Student: The target is 6-phosphogluconolactonase from Xylella fastidiosa: MTPPNDARITLMNYDDPLEWAQSVTRELENILLQEITQRGRASLLLSGGTTPARVYETLATRPLDWSKIDIGLVDERWLSPQDKDSNAWLVRHTLLEHAKHATFLPLIRPGKTLNQCVHDANLQITHSPPPCAAVLGMGNDGHTASLFPGSLDLPKAISTLQPYVALDATGCPGAGVWPLRITLTPAGLSNIPHRLLLLCGKQKMQVLETALSCKDALDYPIRTAIDLPNARLRVHWCA
The starting design is a 77-residue helical minibinder: PPLFSDDLSDETFLRLAREFVEAFVESGISWLEFRRLLREQFPPGSSYERQRAFLLFYHEFYRKNRHLYRDLYDDDQ

Folding the sequences together gives this model.
């Protein structure tokens, strides 16, 4: 498989999952250290999924001043943050298990409606310095965050100026059994200077190649991250 | 051209939509092709509720026929 060559992305490829996790960890560690030096704190947005979990476990071992780091989420399923299917649960049981002094900022808060959670997420991100980095994944359907192709909410989600929105992915196979989401939008992502896409396997590379050649972000929403103009999307792919 | 007019009663629409989507899913047409069909059948201004019903029927029958769509179920995110 020939890796894509496209000016919108920077591609690093790896044969060894350990080397992949270590390299991504060093990049994130350097970004966090620079932000702490410049601003006294750093904020990092994370996605769920099994692919980034290995990186989170590795990053948690790094000798960062975690008391100066806020951890938020790119997206979340509409369910209790204590549920094992939540992205909050994943982050707590990979990164935060060892990085205990980091501040965690969940998207779903008990006792609030989905719309209240979206409102609170937008207030928090607009009243703080932008996150220095976002860690993204991509589904086999080309979605990133919770921007699912086929969602009736997708056109509004990709055109809004709000950093976070609710999105109903009912009927979208990639969303599985949790169709109600809160998600970072392309507008929100555009304010984040370091954008990492973590991918594993040949199928994901094929989807990425198709997305790079396809002009319709409604069919390949990862295009909304690829096409942002002020920084390249940094793709870390492990074969 | 659209297969379903806004003139149909909701009851008639739902019955025909369910039958159509089931047949479509059984034919093994890709999710991308289904999304393009949906956009053709429901131009801007179409009923959100009717479009959502189509998607609910697709999801219901898609799960019955997952072997036709296994590429979409490998969700690593």
How does it sit?

Tutor: It has no convincing placement on the target. Every structure and outcome here comes from computational prediction of the interface, not from measurement.

Student: Take binder mutant L55->M/D71->Q/D74->N/D76->Y, spanning helix 3, helix 4 and the tail, with no established contacts. Does it enhance binding?

Tutor: No, predicted binding stays just as poor. Removing these negative charges while swapping the leucine doesn't settle the binder anywhere.

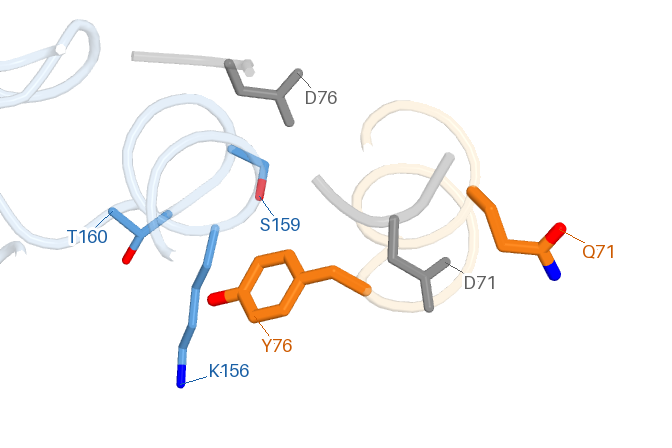
D76->Y and D71->Q near target K156, S159 and T160, with the old binder overlaid on the new pose, old side chains gray, new ones orange and target residues blue. The close-ups each come from a single predicted structure, whose polar contacts are dashed; the text counts only contacts that most of the models share.

Student: What is the expected outcome of R35->L, at a helix 2 arginine with no defined partner?

Tutor: Probably no difference in binding, by the prediction. Trading charge for a hydrophobic side chain leaves the placement uncertain.

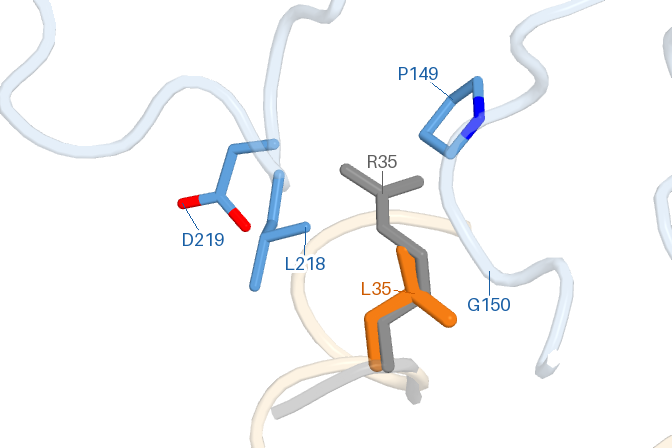
R35->L with target P149, G150, L218 and D219.

Student: Is binding impaired by L55->K/R63->D, at two helix 3 positions also lacking clear partners?

Tutor: No, it's predicted to be equally weak. No reliable interface emerges, so we keep the starting design.

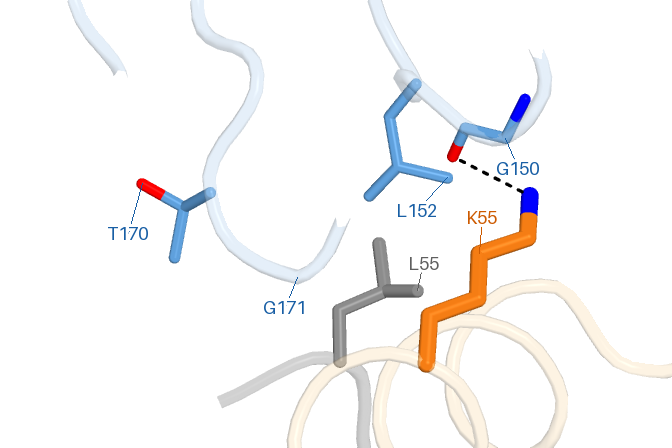
L55->K with target G150, L152, T170 and G171.

Student: H59, in helix 3, has no assignable contacts either. Does H59->Q enhance binding?

Tutor: Yes, predicted binding improves, and this becomes the working design. The binder now has a defined position, with helices 2 and 3 against target loops. Q59 only grazes target G171. Its flexible amide may suit that exposed backbone better than a ring, though so light a contact hardly explains the gain.

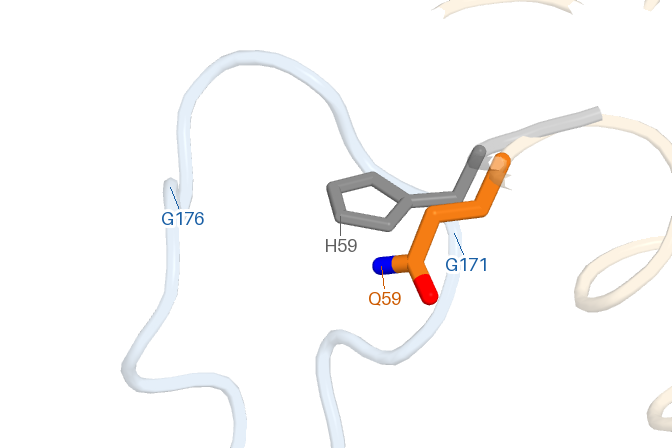
H59->Q with target G171 and G176.

Student: In helix 3, L55 now rests on target L152, and Y62 on target P173. In the tail, D75 contacts target G139 and N140 and forms a salt bridge with K204, while Q77 meets target H143. What should we expect from L55->Q/Y62->V/D75->H/Q77->Y?

Tutor: Greatly diminished binding is predicted. The placement dissolves, plausibly because hydrophobic packing and a charge pair are lost together.

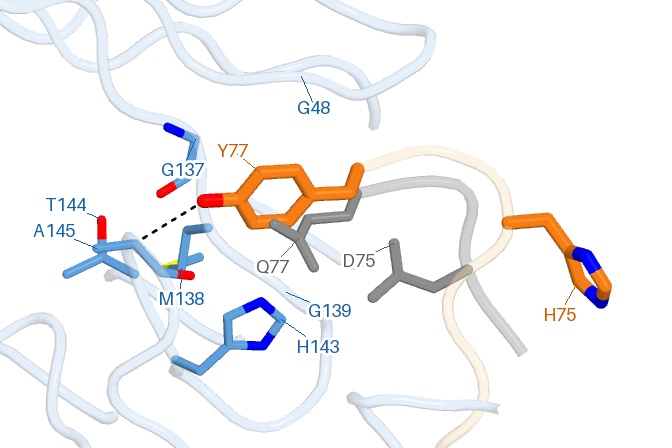
Q77->Y and D75->H with target G48, M138, G139 and H143.

Student: Is binding impaired by E22->Q/W31->Y/L32->R/Y62->R? E22, in helix 1, has no lasting contact. In helix 2, W31 hydrogen-bonds to target P149's backbone and covers P149, G150 and G171 through P173, while L32 meets target D219. Y62 lies on target P173.

Tutor: Not at all; predicted binding is enhanced, and all four changes join the working design. Y31 keeps the backbone bond and packs against target C172 and P173. R32 packs against and hydrogen-bonds to target Y220, R62 still meets target P173, and Q22 stays uninvolved. Arginine may suit the polar, acidic patch by position 32, but no change is isolated.

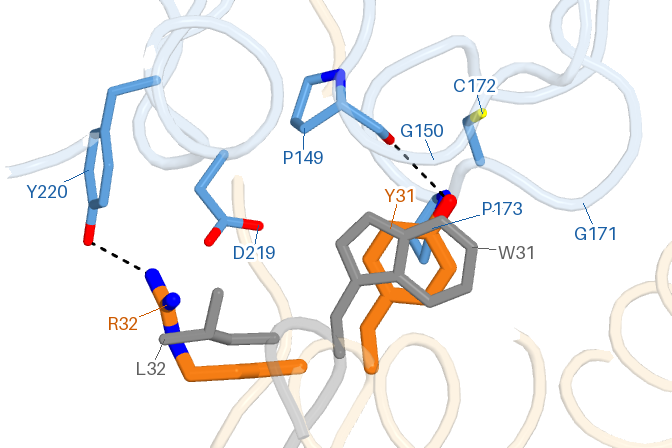
W31->Y and L32->R with target P149, C172, P173, D219 and Y220.

Student: Alongside Y31's bond, Q59 and R63 now hydrogen-bond to the target backbone at G171 and G176, and D76 brushes target G176. Does Y31->V/Q59->L/R63->N/D76->Y enhance binding?

Tutor: No, it sharply reduces predicted binding, leaving no dependable placement. Valine and leucine side chains cannot hydrogen-bond, and asparagine is shorter than arginine, so lost backbone bonds are a likely cause.

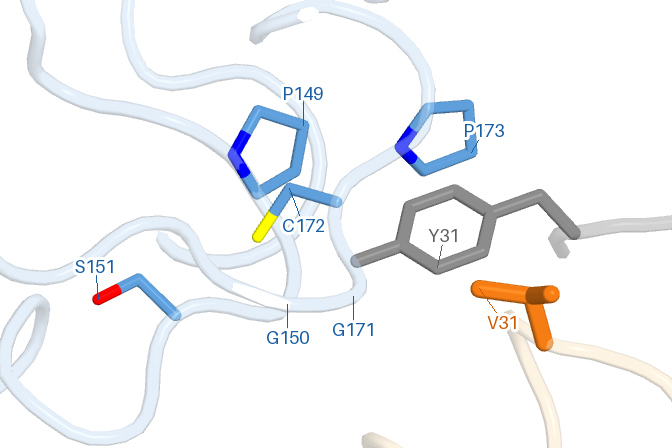
Y31->V with target P149, G150, C172 and P173.

Student: R35 lies across target P149 and G150 and pairs with D219; the binder's D74 skims target N140. What is expected of R35->I/D74->Y?

Tutor: The prediction is diminished binding. I35 keeps the packing but loses the salt bridge, and Y74 finds no steady partner. Binder R32 gains backbone bonds, but Q59 loses its own and L55 loses some packing. The missing charge pair may contribute.

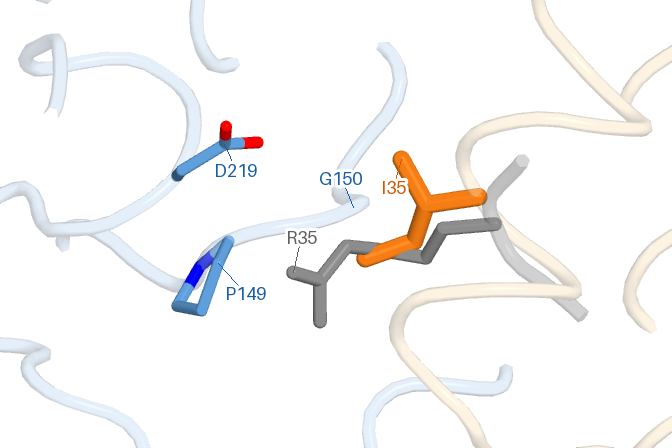
R35->I with target P149, G150 and D219.

Student: L55 nestles against target L152, T170 and G171, and R63 bonds to target G176. Is binding impaired by L55->F/R63->L?

Tutor: Yes, severely in the prediction, with no settled position left. The ring may crowd the target loops, leucine's inability to bond to the backbone may matter, or both.

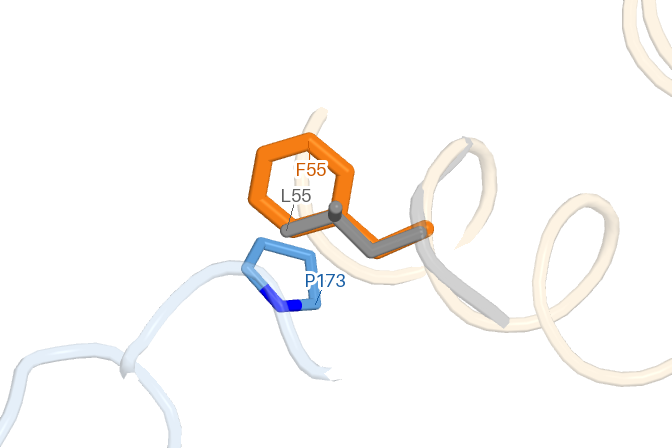
L55->F near target P173, with the old binder overlaid on the new pose.

Student: D76 only brushes target G176. Does D76->N enhance binding?

Tutor: No, predicted binding is essentially unaltered, so it isn't kept. N76 meets target P173, and neighboring tail residues gain contacts with target N140 and D141. Apparently the charge here is dispensable.

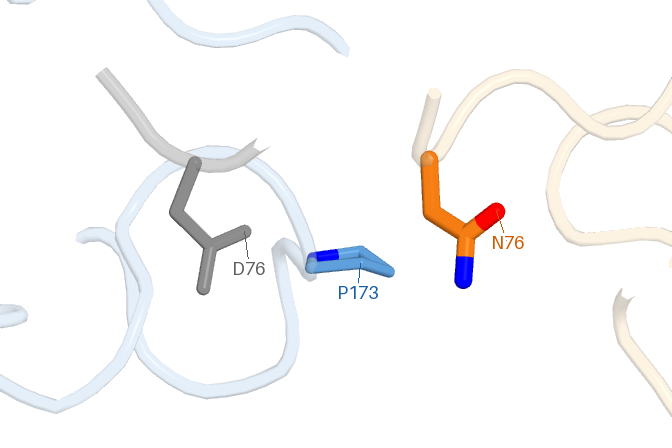
D76->N near target P173, with the old binder overlaid on the new pose.

Student: What is the expected outcome of Y31->A/L55->E/D76->Y/Q77->N? Y31 and L55 both span the target loops around P149 and G171. D76 is peripheral, and Q77 lightly touches target G49, R77, H143 and G174.

Tutor: Predicted binding is much weaker, with no credible placement. Alanine removes the ring and its hydrogen bond, while glutamate puts charge against target L152; either could be responsible.

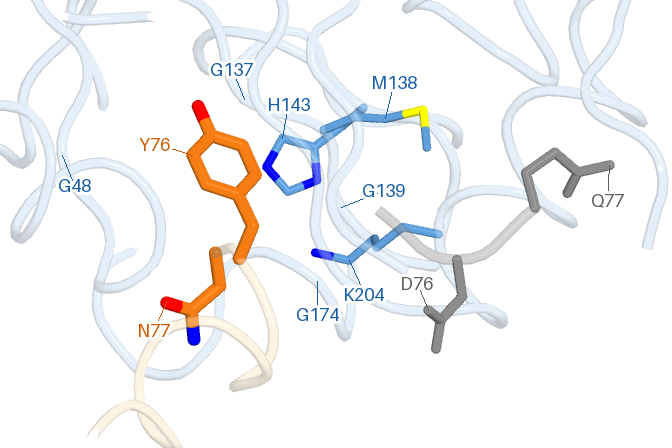
D76->Y and Q77->N near target G139, H143, G174 and K204, with the old binder overlaid on the new pose.

Student: In helix 3, R52 forms a salt bridge with target D168 and hydrogen-bonds to T170. Y31 and R62 share target P173, and D76 skims target G176. Is binding impaired by Y31->W/R52->H/R62->Y/D76->M?

Tutor: Yes, predicted binding falls steeply, and the binder loses its footing. W31 and Y62 were compatible with an earlier interface, so suspicion falls on the shorter, mostly neutral H52, though it isn't tested alone.

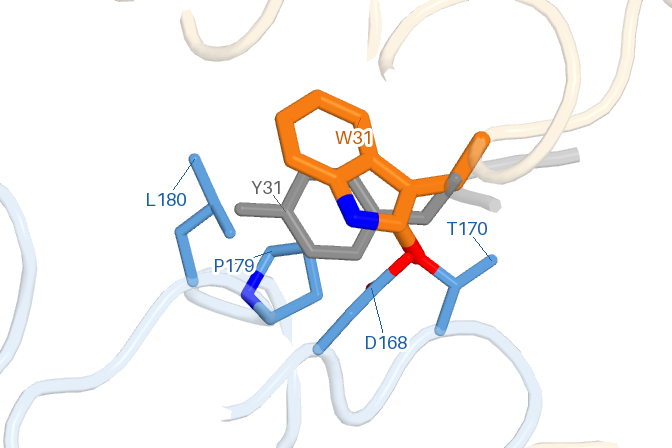
Y31->W near target D168, T170, P179 and L180, with the old binder overlaid on the new pose.

Student: R32 leans on and hydrogen-bonds to target Y220. Does R32->I enhance binding?

Tutor: No, it reduces predicted binding. I32 packs against target D219 and Y220 without the hydrogen bond. Binder R35 gains a backbone bond, but Y31 loses its own, and R36 approaches the like charge of target K215. Packing alone seems a poor substitute for arginine's polar tip.

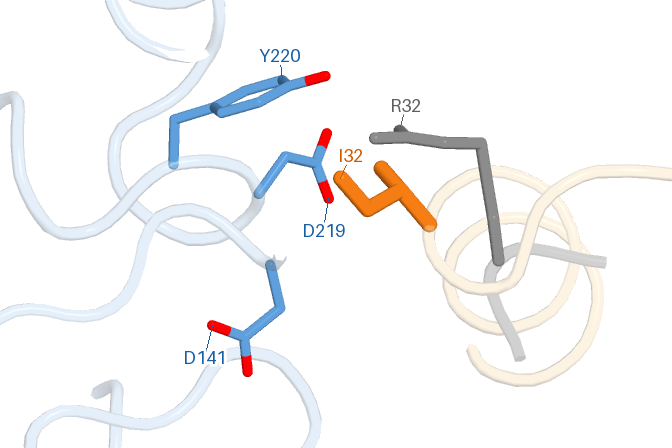
R32->I with target D141, D219 and Y220.

Student: L56, in helix 3, rests on target T170, and D75 grazes target N140. What should L56->T/D75->T do?

Tutor: Binding is expected to stay about unchanged, so the working design stands. T56 scarcely reaches target T170, while T75 bonds to the target backbone from G174 to G176. Binder R39 and R52 each lose a polar contact, so gains and losses may cancel.

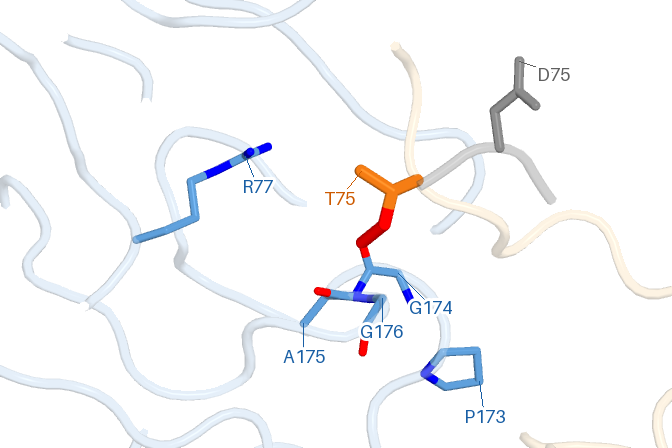
D75->T with target R77, P173, G174, A175 and G176.

Student: Is binding impaired by Y48->R/L55->M/F61->L/R70->P? In helix 3, Y48 touches target L152 and hydrogen-bonds to D153, while L55 meets target L152, T170 and G171. The binder's F61 and helix 4 residue R70 have no persistent target contacts.

Tutor: Yes, heavily, the prediction says. R48 engages target L152 and forms a salt bridge with D153, while M55 leaves target L152 and T170 to lie on G171 and C172. These contacts don't readily explain so large a drop; proline may disrupt helix 4, or L61 may weaken the binder's own packing.

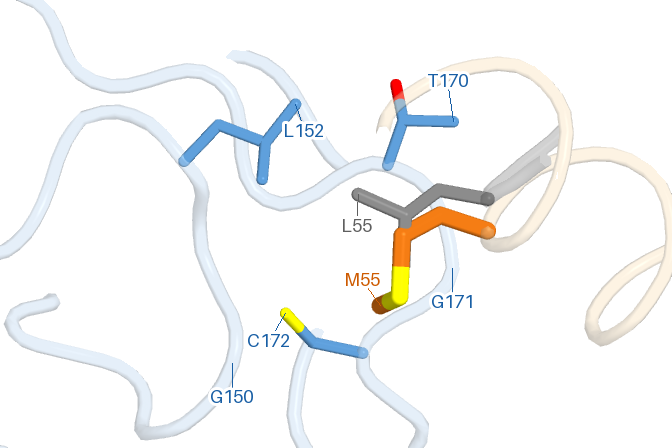
L55->M with target G150, L152, T170, G171 and C172.

Student: Neither P2, in the opening loop, nor L38, in helix 2, consistently touches the target. Does P2->V/L38->F enhance binding?

Tutor: Yes, predicted binding improves slightly, and both changes are kept. F38 reaches target L152, while V2 makes no steady contact. Helix 3 adjusts too, bringing Y58 against target G171 as L55 leaves it. The larger ring's hydrophobic reach is the likelier reason, though the changes aren't separated.

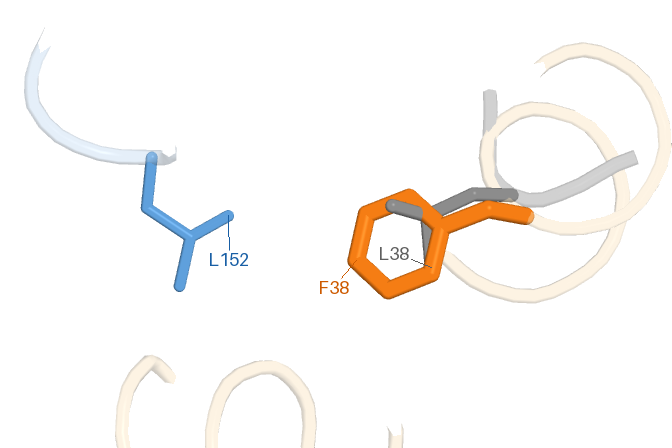
L38->F with target L152.

Student: Which design is best overall?

Tutor: The one carrying P2->V/E22->Q/W31->Y/L32->R/L38->F/H59->Q/Y62->R. It is predicted to bind far better than the start, with moderate confidence in its interface: PVLFSDDLSDETFLRLAREFVQAFVESGISYREFRRLFREQFPPGSSYERQRAFLLFYQEFRRKNRHLYRDLYDDDQ

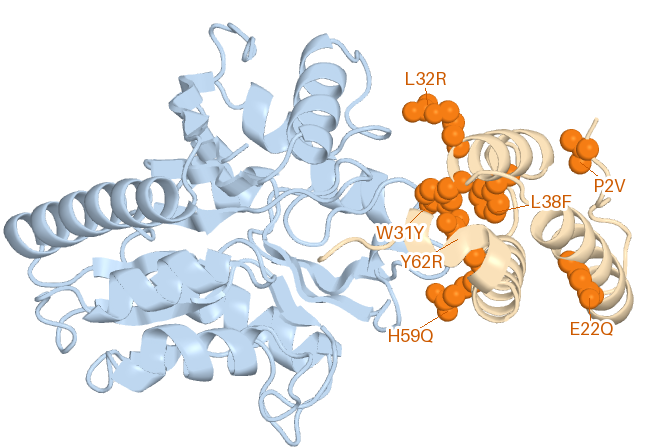
The whole final complex, with the target pale blue, the binder pale orange and side chains that differ from the start as orange spheres.

Student: So what does this target want from a binder?

Tutor: The predictions favor hydrogen-bond donors facing the backbone of its glycine- and proline-rich loops: an aromatic one at binder position 31, glutamine at 59 and arginine at 63. They favor nonpolar surface around target L152, supplied by F38, Y48 and L55, and a long side chain at 62 against target P173. Arginines at 32, 35 and 52 suit target Y220, D219 and D168, respectively.

Only the preferences at 59 and 32 rest on single changes; the others are inferred from combined mutants and contacts. The predictions discourage replacing those donors and arginines with aliphatic side chains, and once an interface exists, every mutant that alters L55 fares much worse. Extra tail contacts bring no clear benefit, so helices 2 and 3 are the surface to preserve.